A valine on a loop of a PadR family transcriptional regulator from Bacillota sat at the centre of the site addressed by this nanobody, with a proline beside it and helical tyrosines nearby.

Target sequence: MNSKYERQLKKGVLEILVLKLLDQQTMYGYQIIQTLKDYSNSMFLLKEGTLYPILYRLEDEGCLTSFWNHSDSKDVPKKFYKITEKGKQTLKELIDLWTVFSLEVSKILEDSKDE

Starting nanobody: QVQLQESGGGLVAAGGSLRLSCAASGNTSDILVMGWYRQAPGKERELVASIHFFGDAYYADSVKGRFTISRDNAKNTVYLAMASLKPEDTAVYYCAALSESDVTEGGSFSEAFPYWGQGTQVTVSS

The predicted pose of the binder on its target:
């Protein structure tokens, strides 16, 4: 599952997937990890060490904002991330790019017509 | 299996400063969040500050601007620098920790910290 080649392929799409999830719902880090695992049938098993650098970069680039949720004083505080309008525009561009990219890659990898 | 040991409590005059330390031992390789709670006599335990492994810190409104939480990940130690102390800061201060392994399974991250120290007394005299 987490071979060298698998890690290399996944690295190219993780940022797009994180933005997509946050476009659907404001989430905190663990929620993002669990949602991605569930949606991908465990194909994408992110760790905190992989996720947080992505979140920091996206926030630094203005694609996300963050805020602390008011919690019960006994609960662990949660930091939520919300996609910005710039983030939504970036996501649209990335999806468009991915669509063209994946189509062209598939054309090269096929040795017979498909559709 | 994380053990926490606080130090640095004591008696200090109002307006003074104090620095608490909390050292973690045991299975410390994946400690994700560390924090400080306090409990004054007759009151419920309340969150003072917490800090994520990557440095994001949360502060209760009552201590913002006066307290600073920091951590040394290599030593698995969290610190609470307390300045401009007030008599209402008098309490037993507890260290708390959450490991990444405690977050998995069942998706119930938001509950309570599973690991706690014994507490250290801070007394601020008027």
């Amino acid at each position: 599952m987490n071979s060298k080649y698998e890690r290399q392929l996944k690295k190219g799409v993780l940022e797009i997937l994180v933005l997509k999830l946050l476009d659907q719902q404001t989430m905190y880090g663990y929620q993002i990890i669990q949602t991605l695992k569930d949606y991908s049938n465990s194909m994408f098993l992110l760790k905190e060490g992989t996720l947080y650098p992505i979140l920091y970069r996206l926030e630094d680039e203005g694609c996300l904002t963050s805020f602390w949720n008011h919690s019960d004083s006994k609960d662990v505080p949660k930091k939520f991330y919300k996609i910005t309008e710039k983030g939504k525009q970036t996501l649209k561009e990335l999806i468009d790019l991915w669509t063209v990219f994946s189509l062209e890659v598939s054309k090269i990898l096929e040795d017979s017509k498909d559709e | 299996q994380v053990q926490l040991q606080e130090s640095g409590g004591g008696l200090v005059a109002a307006g003074g400063s104090l620095r608490l330390s909390c050292a973690a031992s045991g299975n410390t390789s994946d400690i994700l969040v560390m924090g400080w709670y306090r409990q004054a006599p007759g009151k419920e335990r309340e969150l003072v500050a917490s800090i994520h492994f990557f440095g994001d810190a949360y502060y209760a409104d009552s201590v913002k601007g006066r307290f600073t939480i920091s951590r040394d990940n290599a030593k698995n130690t969290v610190y609470l620098a307390m300045a401009s102390l007030k008599p209402e800061d008098t309490a037993v201060y507890y260290c708390a920790a959450l490991s990444e392994s405690d977050v998995t399974e069942g998706g119930s991250f938001s509950e309570a910290f599973p690991y706690w120290g014994q507490g250290t007394q801070v007394t601020v005299s008027s």

Numbering is sequential along each chain, not by an antibody scheme. All structures and binding effects here were computed and would take experiments to confirm.

In the starting model, binder V33, L98, F109 and F113 surrounded that valine, target V76, while CDR2 reached target P77, Y52 and Y56. Each step made substitutions in the binder and was compared with the incumbent, the best design so far.

## Step 1: CDR3

F109L+S110A+F113K ranked far worse. Binder F109 had rested against target Y28, Y30, V76 and K78, and F113 against V76, while S110 only grazed the target loop. The variant could not be placed reliably. Losing both rings and putting a charge beside a valine may have been responsible.

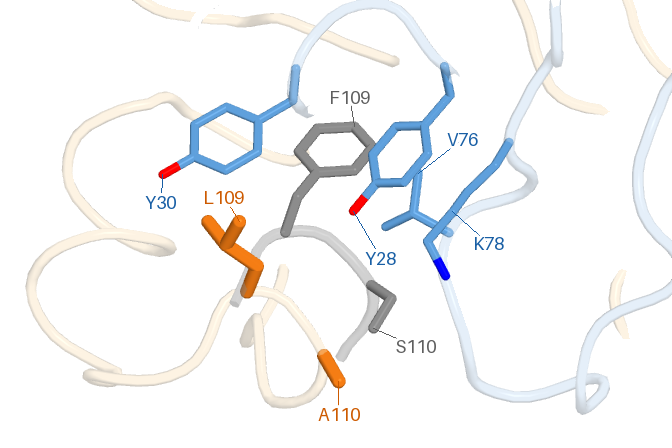
F109L and S110A near target Y28, Y30, V76 and K78, with old side chains gray, new ones orange and target residues blue. Only one of the repeated predictions is pictured each time, with dashes for its possible hydrogen bonds; a bond that most other predictions lack is treated as absent in the text.

## Step 2: Positions 52 and 113

H52K+F113S was predicted to bind far worse. Binder H52 had leaned on target Y52, and F113 on V76. No dependable pose emerged. A small polar serine would plausibly cover the valine poorly, though the lysine could also have contributed.

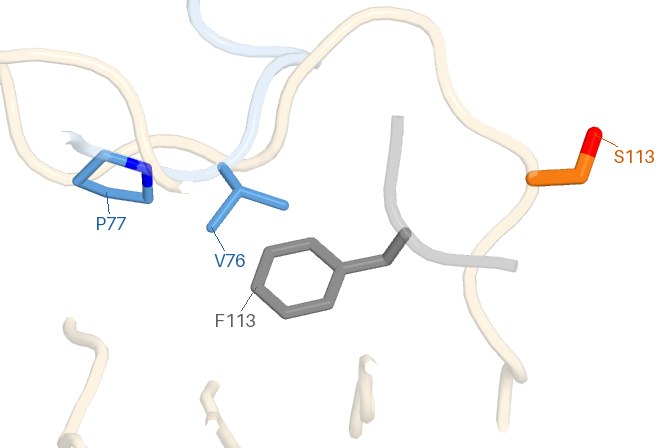
F113S beside target V76 and P77.

## Step 3: CDR2 and CDR3

F54I+D56N+E105G ranked far worse, with no trustworthy pose. Binder F54 had contacted target E48, G49, Y52 and Y56, and D56 had hydrogen-bonded to Y56 and formed a salt bridge with K79. E105 had no stable contact, so the loss of the ring or the salt bridge seemed the likelier cause.

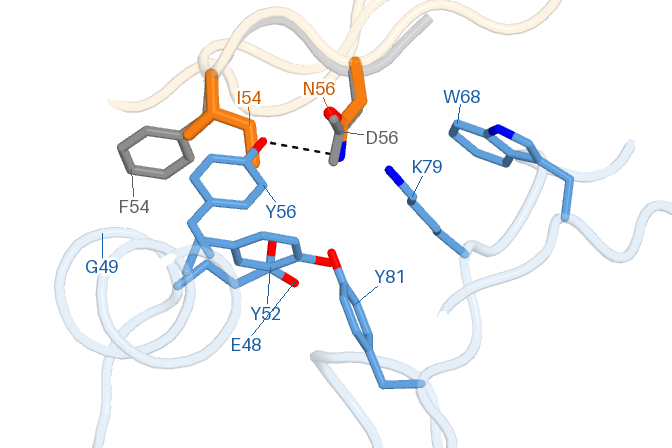
D56N and F54I among target E48, Y52, Y56 and K79.

## Step 4: Position 113

F113Y alone ranked worse. The phenylalanine had lain against target V76, and the tyrosine variant could not be positioned with confidence. The contacts did not explain why an added hydroxyl mattered.

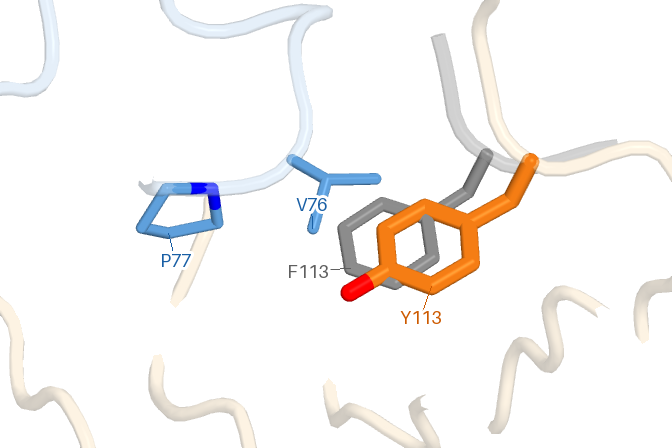
F113Y beside target V76 and P77.

## Step 5: Position 112

A112T left the ranking about the same. Threonine settled against target K74, which alanine had only brushed, but binder Y37 lost its hydrogen bond to the target S73 backbone. The two effects may have cancelled, and the starting design remained the incumbent.

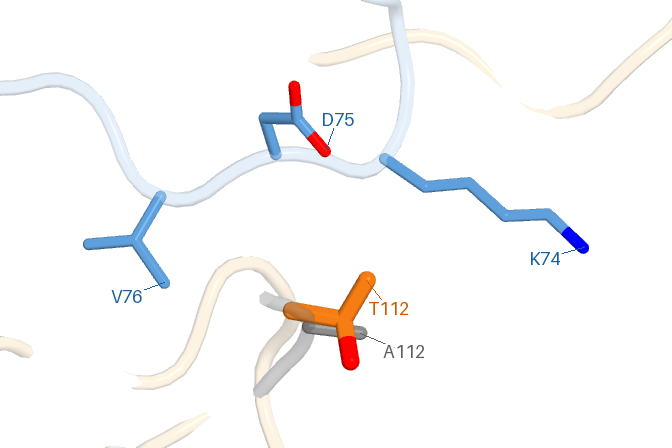
A112T near target K74, D75 and V76.

## Step 6: Positions 52, 53 and 110

H52Y+F53R+S110T was predicted to bind better and became the incumbent. Where histidine had met target Y52, the new tyrosine lay against target W68 and P77 and hydrogen-bonded to the P77 backbone. Binder R53 formed a salt bridge with target E48, whereas F53 had lacked a lasting partner. T110 stayed peripheral, and binder L32 and E100 gained contact with target Y30. The CDR2 changes offered the likeliest explanation, though neither was tested alone.

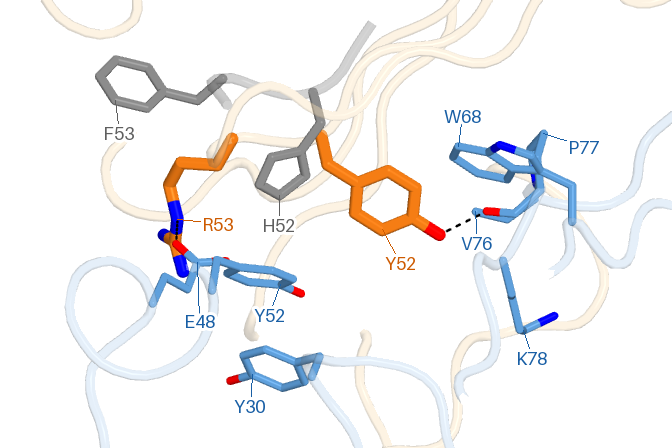
H52Y and F53R with target E48, Y52, W68 and P77.

## Step 7: Positions 58, 100 and 112

Y58W+E100Y+A112E ranked worse. Binder W58 kept the contacts with target W68, H70 and P77, and E112 added a salt bridge to K74. However, Y100 gave up the glutamate's hydrogen bond to target Y30 while reaching E48. Binder Y52 stopped resting on P77, and F109 lost V76 and its backbone bond to Y28. The larger side chains may have disturbed the fit around the target loop.

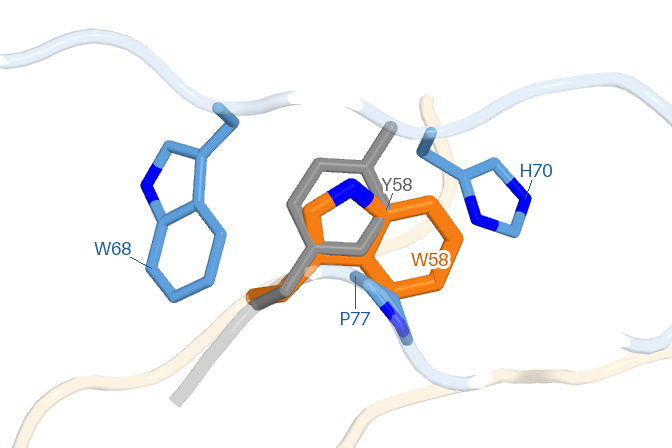
Y58W against target W68, H70 and P77.

## Step 8: Positions 58, 107 and 109

Y58F+G107N+F109W ranked about level and was not kept. Binder F58 retained the tyrosine's partners, suggesting that the ring supplied those contacts. Binder positions 107 and 109 both lost backbone hydrogen bonds to target Y28, and W109 held only K78. Wider contact between binder F54 and the target may have compensated.

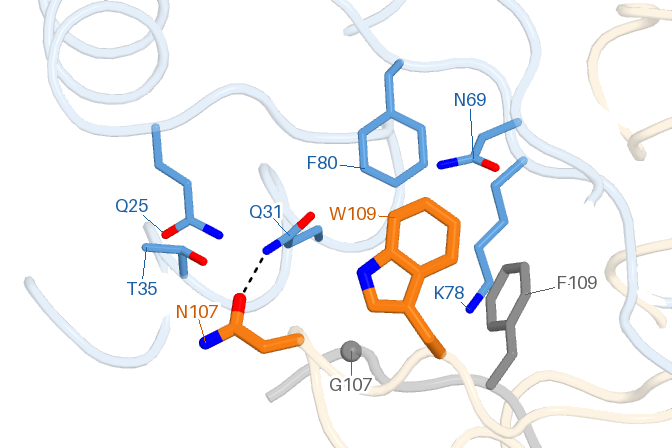
F109W and G107N near target Q31, T35 and K78.

## Step 9: Positions 54 and 113

F54Q+F113Y ranked better and was carried forward. Binder F54 had touched target E48 and Y52, and glutamine kept the Y52 contact while adding a hydrogen bond to it. Y113 still covered target V76 but no longer P77. Elsewhere, binder Y58 gained a hydrogen bond to target H70, and F109 withdrew from Y28 and Y30. F113Y had ranked worse in step 4, so either the glutamine drove the gain or the tyrosine suited this altered background.

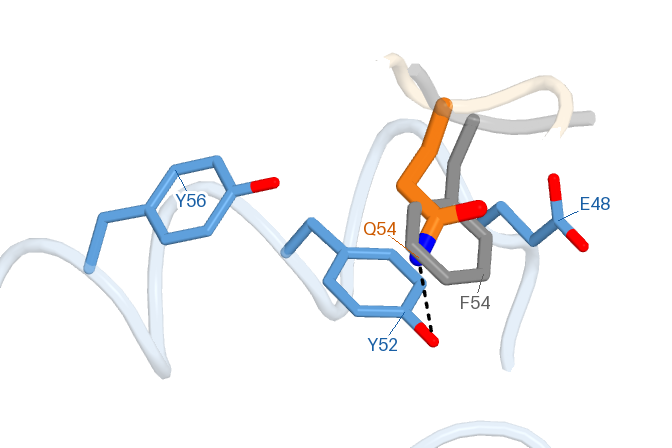
F54Q near target E48, Y52 and Y56.

## Step 10: Positions 52 and 107

Y52G+G107Q was predicted to bind far worse, and its placement was unreliable. Glycine removed the ring that had met target W68 and P77, along with the hydroxyl suited to bonding the P77 backbone. Binder G107 had only skimmed target Y28, but glutamine there might also have altered the CDR3 conformation.

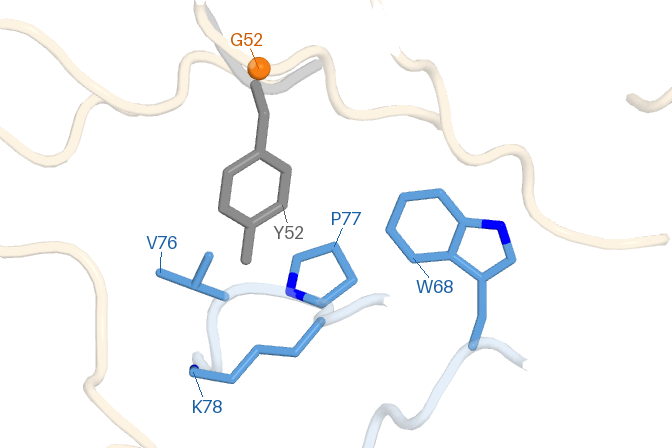
Y52G near target W68, V76, P77 and K78.

## Step 11: Position 100

E100D made no appreciable difference to the ranking and was dropped. The shorter aspartate hardly reached target Y30, against which the glutamate had rested, so that contact probably contributed little.

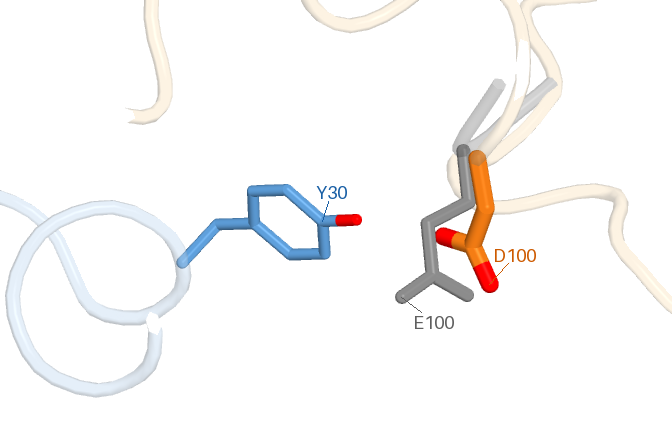
E100D beside target Y30.

## Step 12: Position 109

F109G was predicted to bind better and became the incumbent. By then the phenylalanine only grazed target K78. Without it, the backbones of binder G109 and G107 both hydrogen-bonded to K78, E111 closed against V76, and Y37 regained its bond to the S73 backbone, although Y58 lost its bond to H70. Removing an underused ring apparently let the CDR3 main chain approach the target.

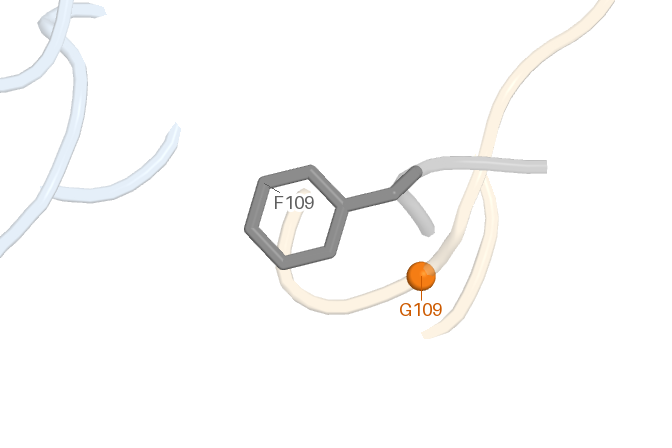
The F109G site, with no target residue close enough to be drawn.

## Step 13: Position 54

Q54N ranked about the same and was not adopted. Asparagine still touched target Y52, but its hydrogen bond went to target Y56 instead, while binder D56 lost its own bond to that tyrosine. Either amide seemed able to find a partner on this helix.

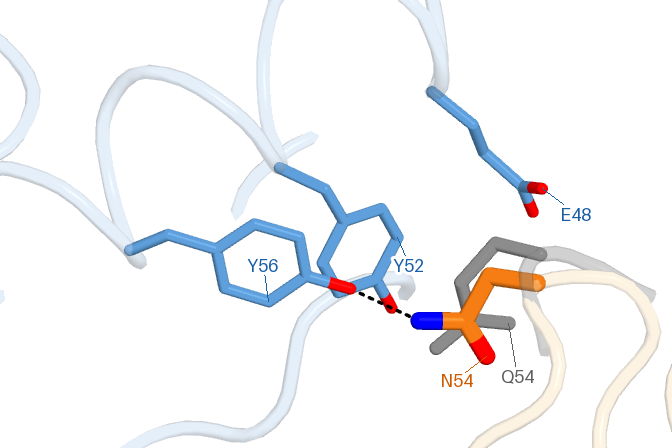
Q54N near target E48, Y52 and Y56.

## Step 14: Positions 52 and 106

Y52R+G106R ranked far worse and yielded no credible pose. Binder Y52 had fitted against target W68 and P77, whereas G106 had only brushed Y30, Q31 and Q34. Arginine may have been a poor replacement for the ring, particularly near target K78 and K79, but the added bulk at 106 could also have mattered.

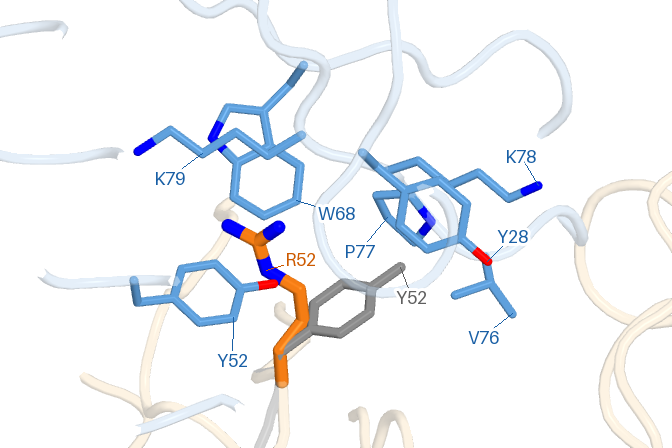
Y52R near target W68, P77, K78 and K79.

## Step 15: Position 107

G107V alone was predicted to bind far worse. The glycine backbone had hydrogen-bonded to target K78, and the variant could not be modelled securely on the target. Branched valine probably could not adopt the same turn. Asparagine had been tolerated in step 8, but before this bond existed.

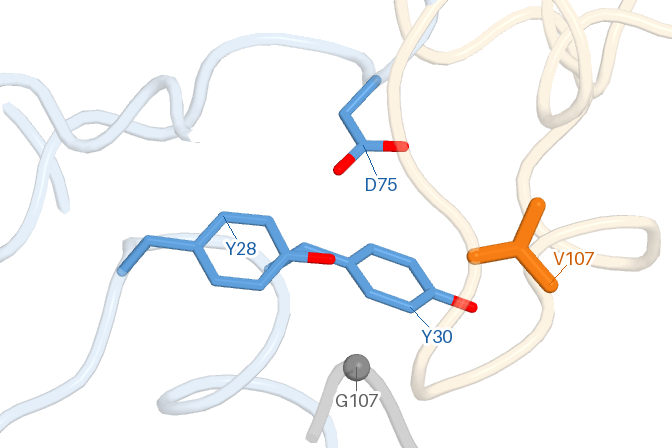
G107V near target Y28, Y30 and D75.

## Step 16: Position 113

Y113V ranked far worse, leaving the pose uncertain. The tyrosine had covered target V76. Since valine is also hydrophobic, the result suggested that this position needed the reach or flat face of a ring.

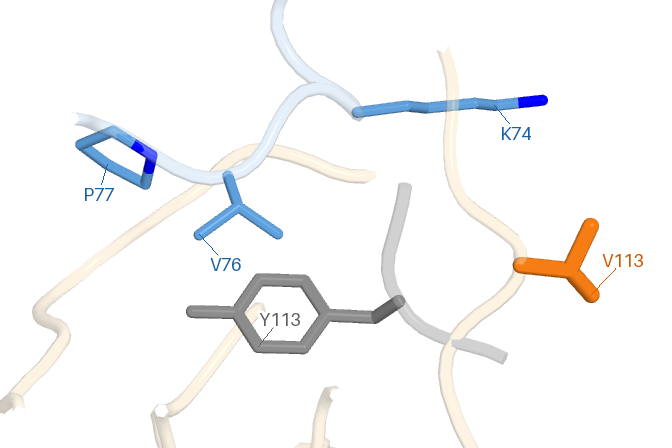
Y113V near target K74, V76 and P77.

## Step 17: CDR1 and CDR3

L32G+G106Q+G107A ranked far worse. Binder G32 scarcely reached target Y30, which leucine had rested against, Q106 made only glancing contacts, and A107 lost the bond to K78. Hydrogen bonds from binder G109 to K78, E111 to V76 and Y37 to S73 also disappeared. New contacts around target Y28 and Y30 apparently did not compensate for the loosened hold on the loop.

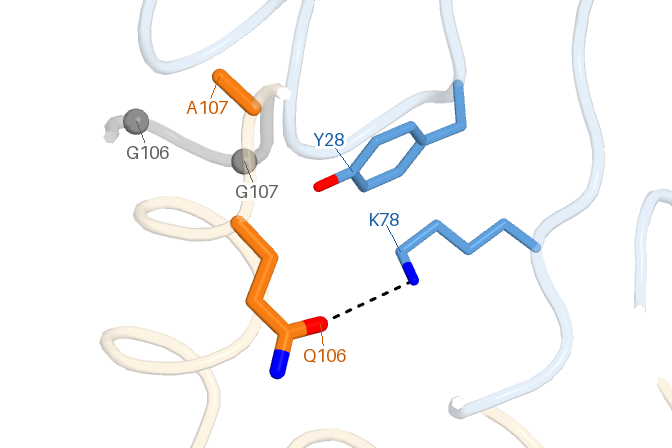
G106Q and G107A near target Y28 and K78.

## Step 18: Positions 52, 53 and 113

Y52W+R53G+Y113W was predicted to bind far worse. Binder W52 kept target W68 and the P77 backbone bond, but traded packing against P77 for Y28 and K78. G53 abolished the salt bridge to target E48, while W113 still covered V76. Binder Y37, L47 and S50 lost contacts with target S73, H70 and P77, respectively. The missing charge and the bulkier rings could each have contributed.

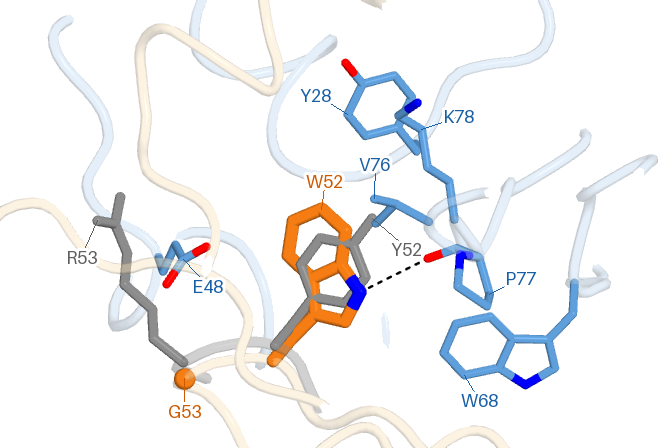
Y52W and R53G with target E48, W68, P77 and K78.

## What the target wanted

The best design came from step 12 and carried H52Y+F53R+F54Q+F109G+S110T+F113Y. It was predicted to bind far better than the start, with moderate confidence in the modelled interface.

Final nanobody: QVQLQESGGGLVAAGGSLRLSCAASGNTSDILVMGWYRQAPGKERELVASIYRQGDAYYADSVKGRFTISRDNAKNTVYLAMASLKPEDTAVYYCAALSESDVTEGGSGTEAYPYWGQGTQVTVSS

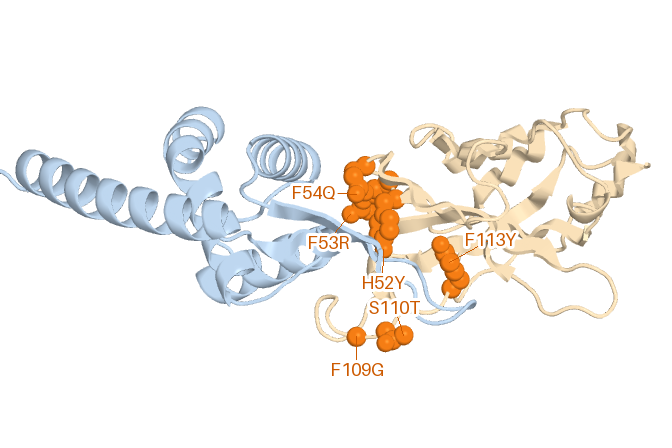
The final complex, with the target pale blue, the binder pale orange and side chains that differ from the start shown as orange spheres.

The predictions favored a close grip on the target loop around V76 and P77. Binder V33, L98 and an aromatic ring at 113 covered the valine, while E111 paired with its backbone and Y37 bonded to the S73 backbone. Binder Y52 and Y58 supplied rings against target W68 and P77. Toward the helices, the preferred design had an arginine at 53 for target E48, an amide at 54 for target Y52, and D56 for target Y56. Glycines at binder 107 and 109 let the main chain bond to target K78.

The predictions disfavored non-aromatic residues at binder 113 and valine at 107 once that backbone engaged K78. Every variant that replaced binder Y52 also ranked far worse, though always with other substitutions. Extra bulk or a peripheral salt bridge brought no predicted gain when contacts with the central loop were lost.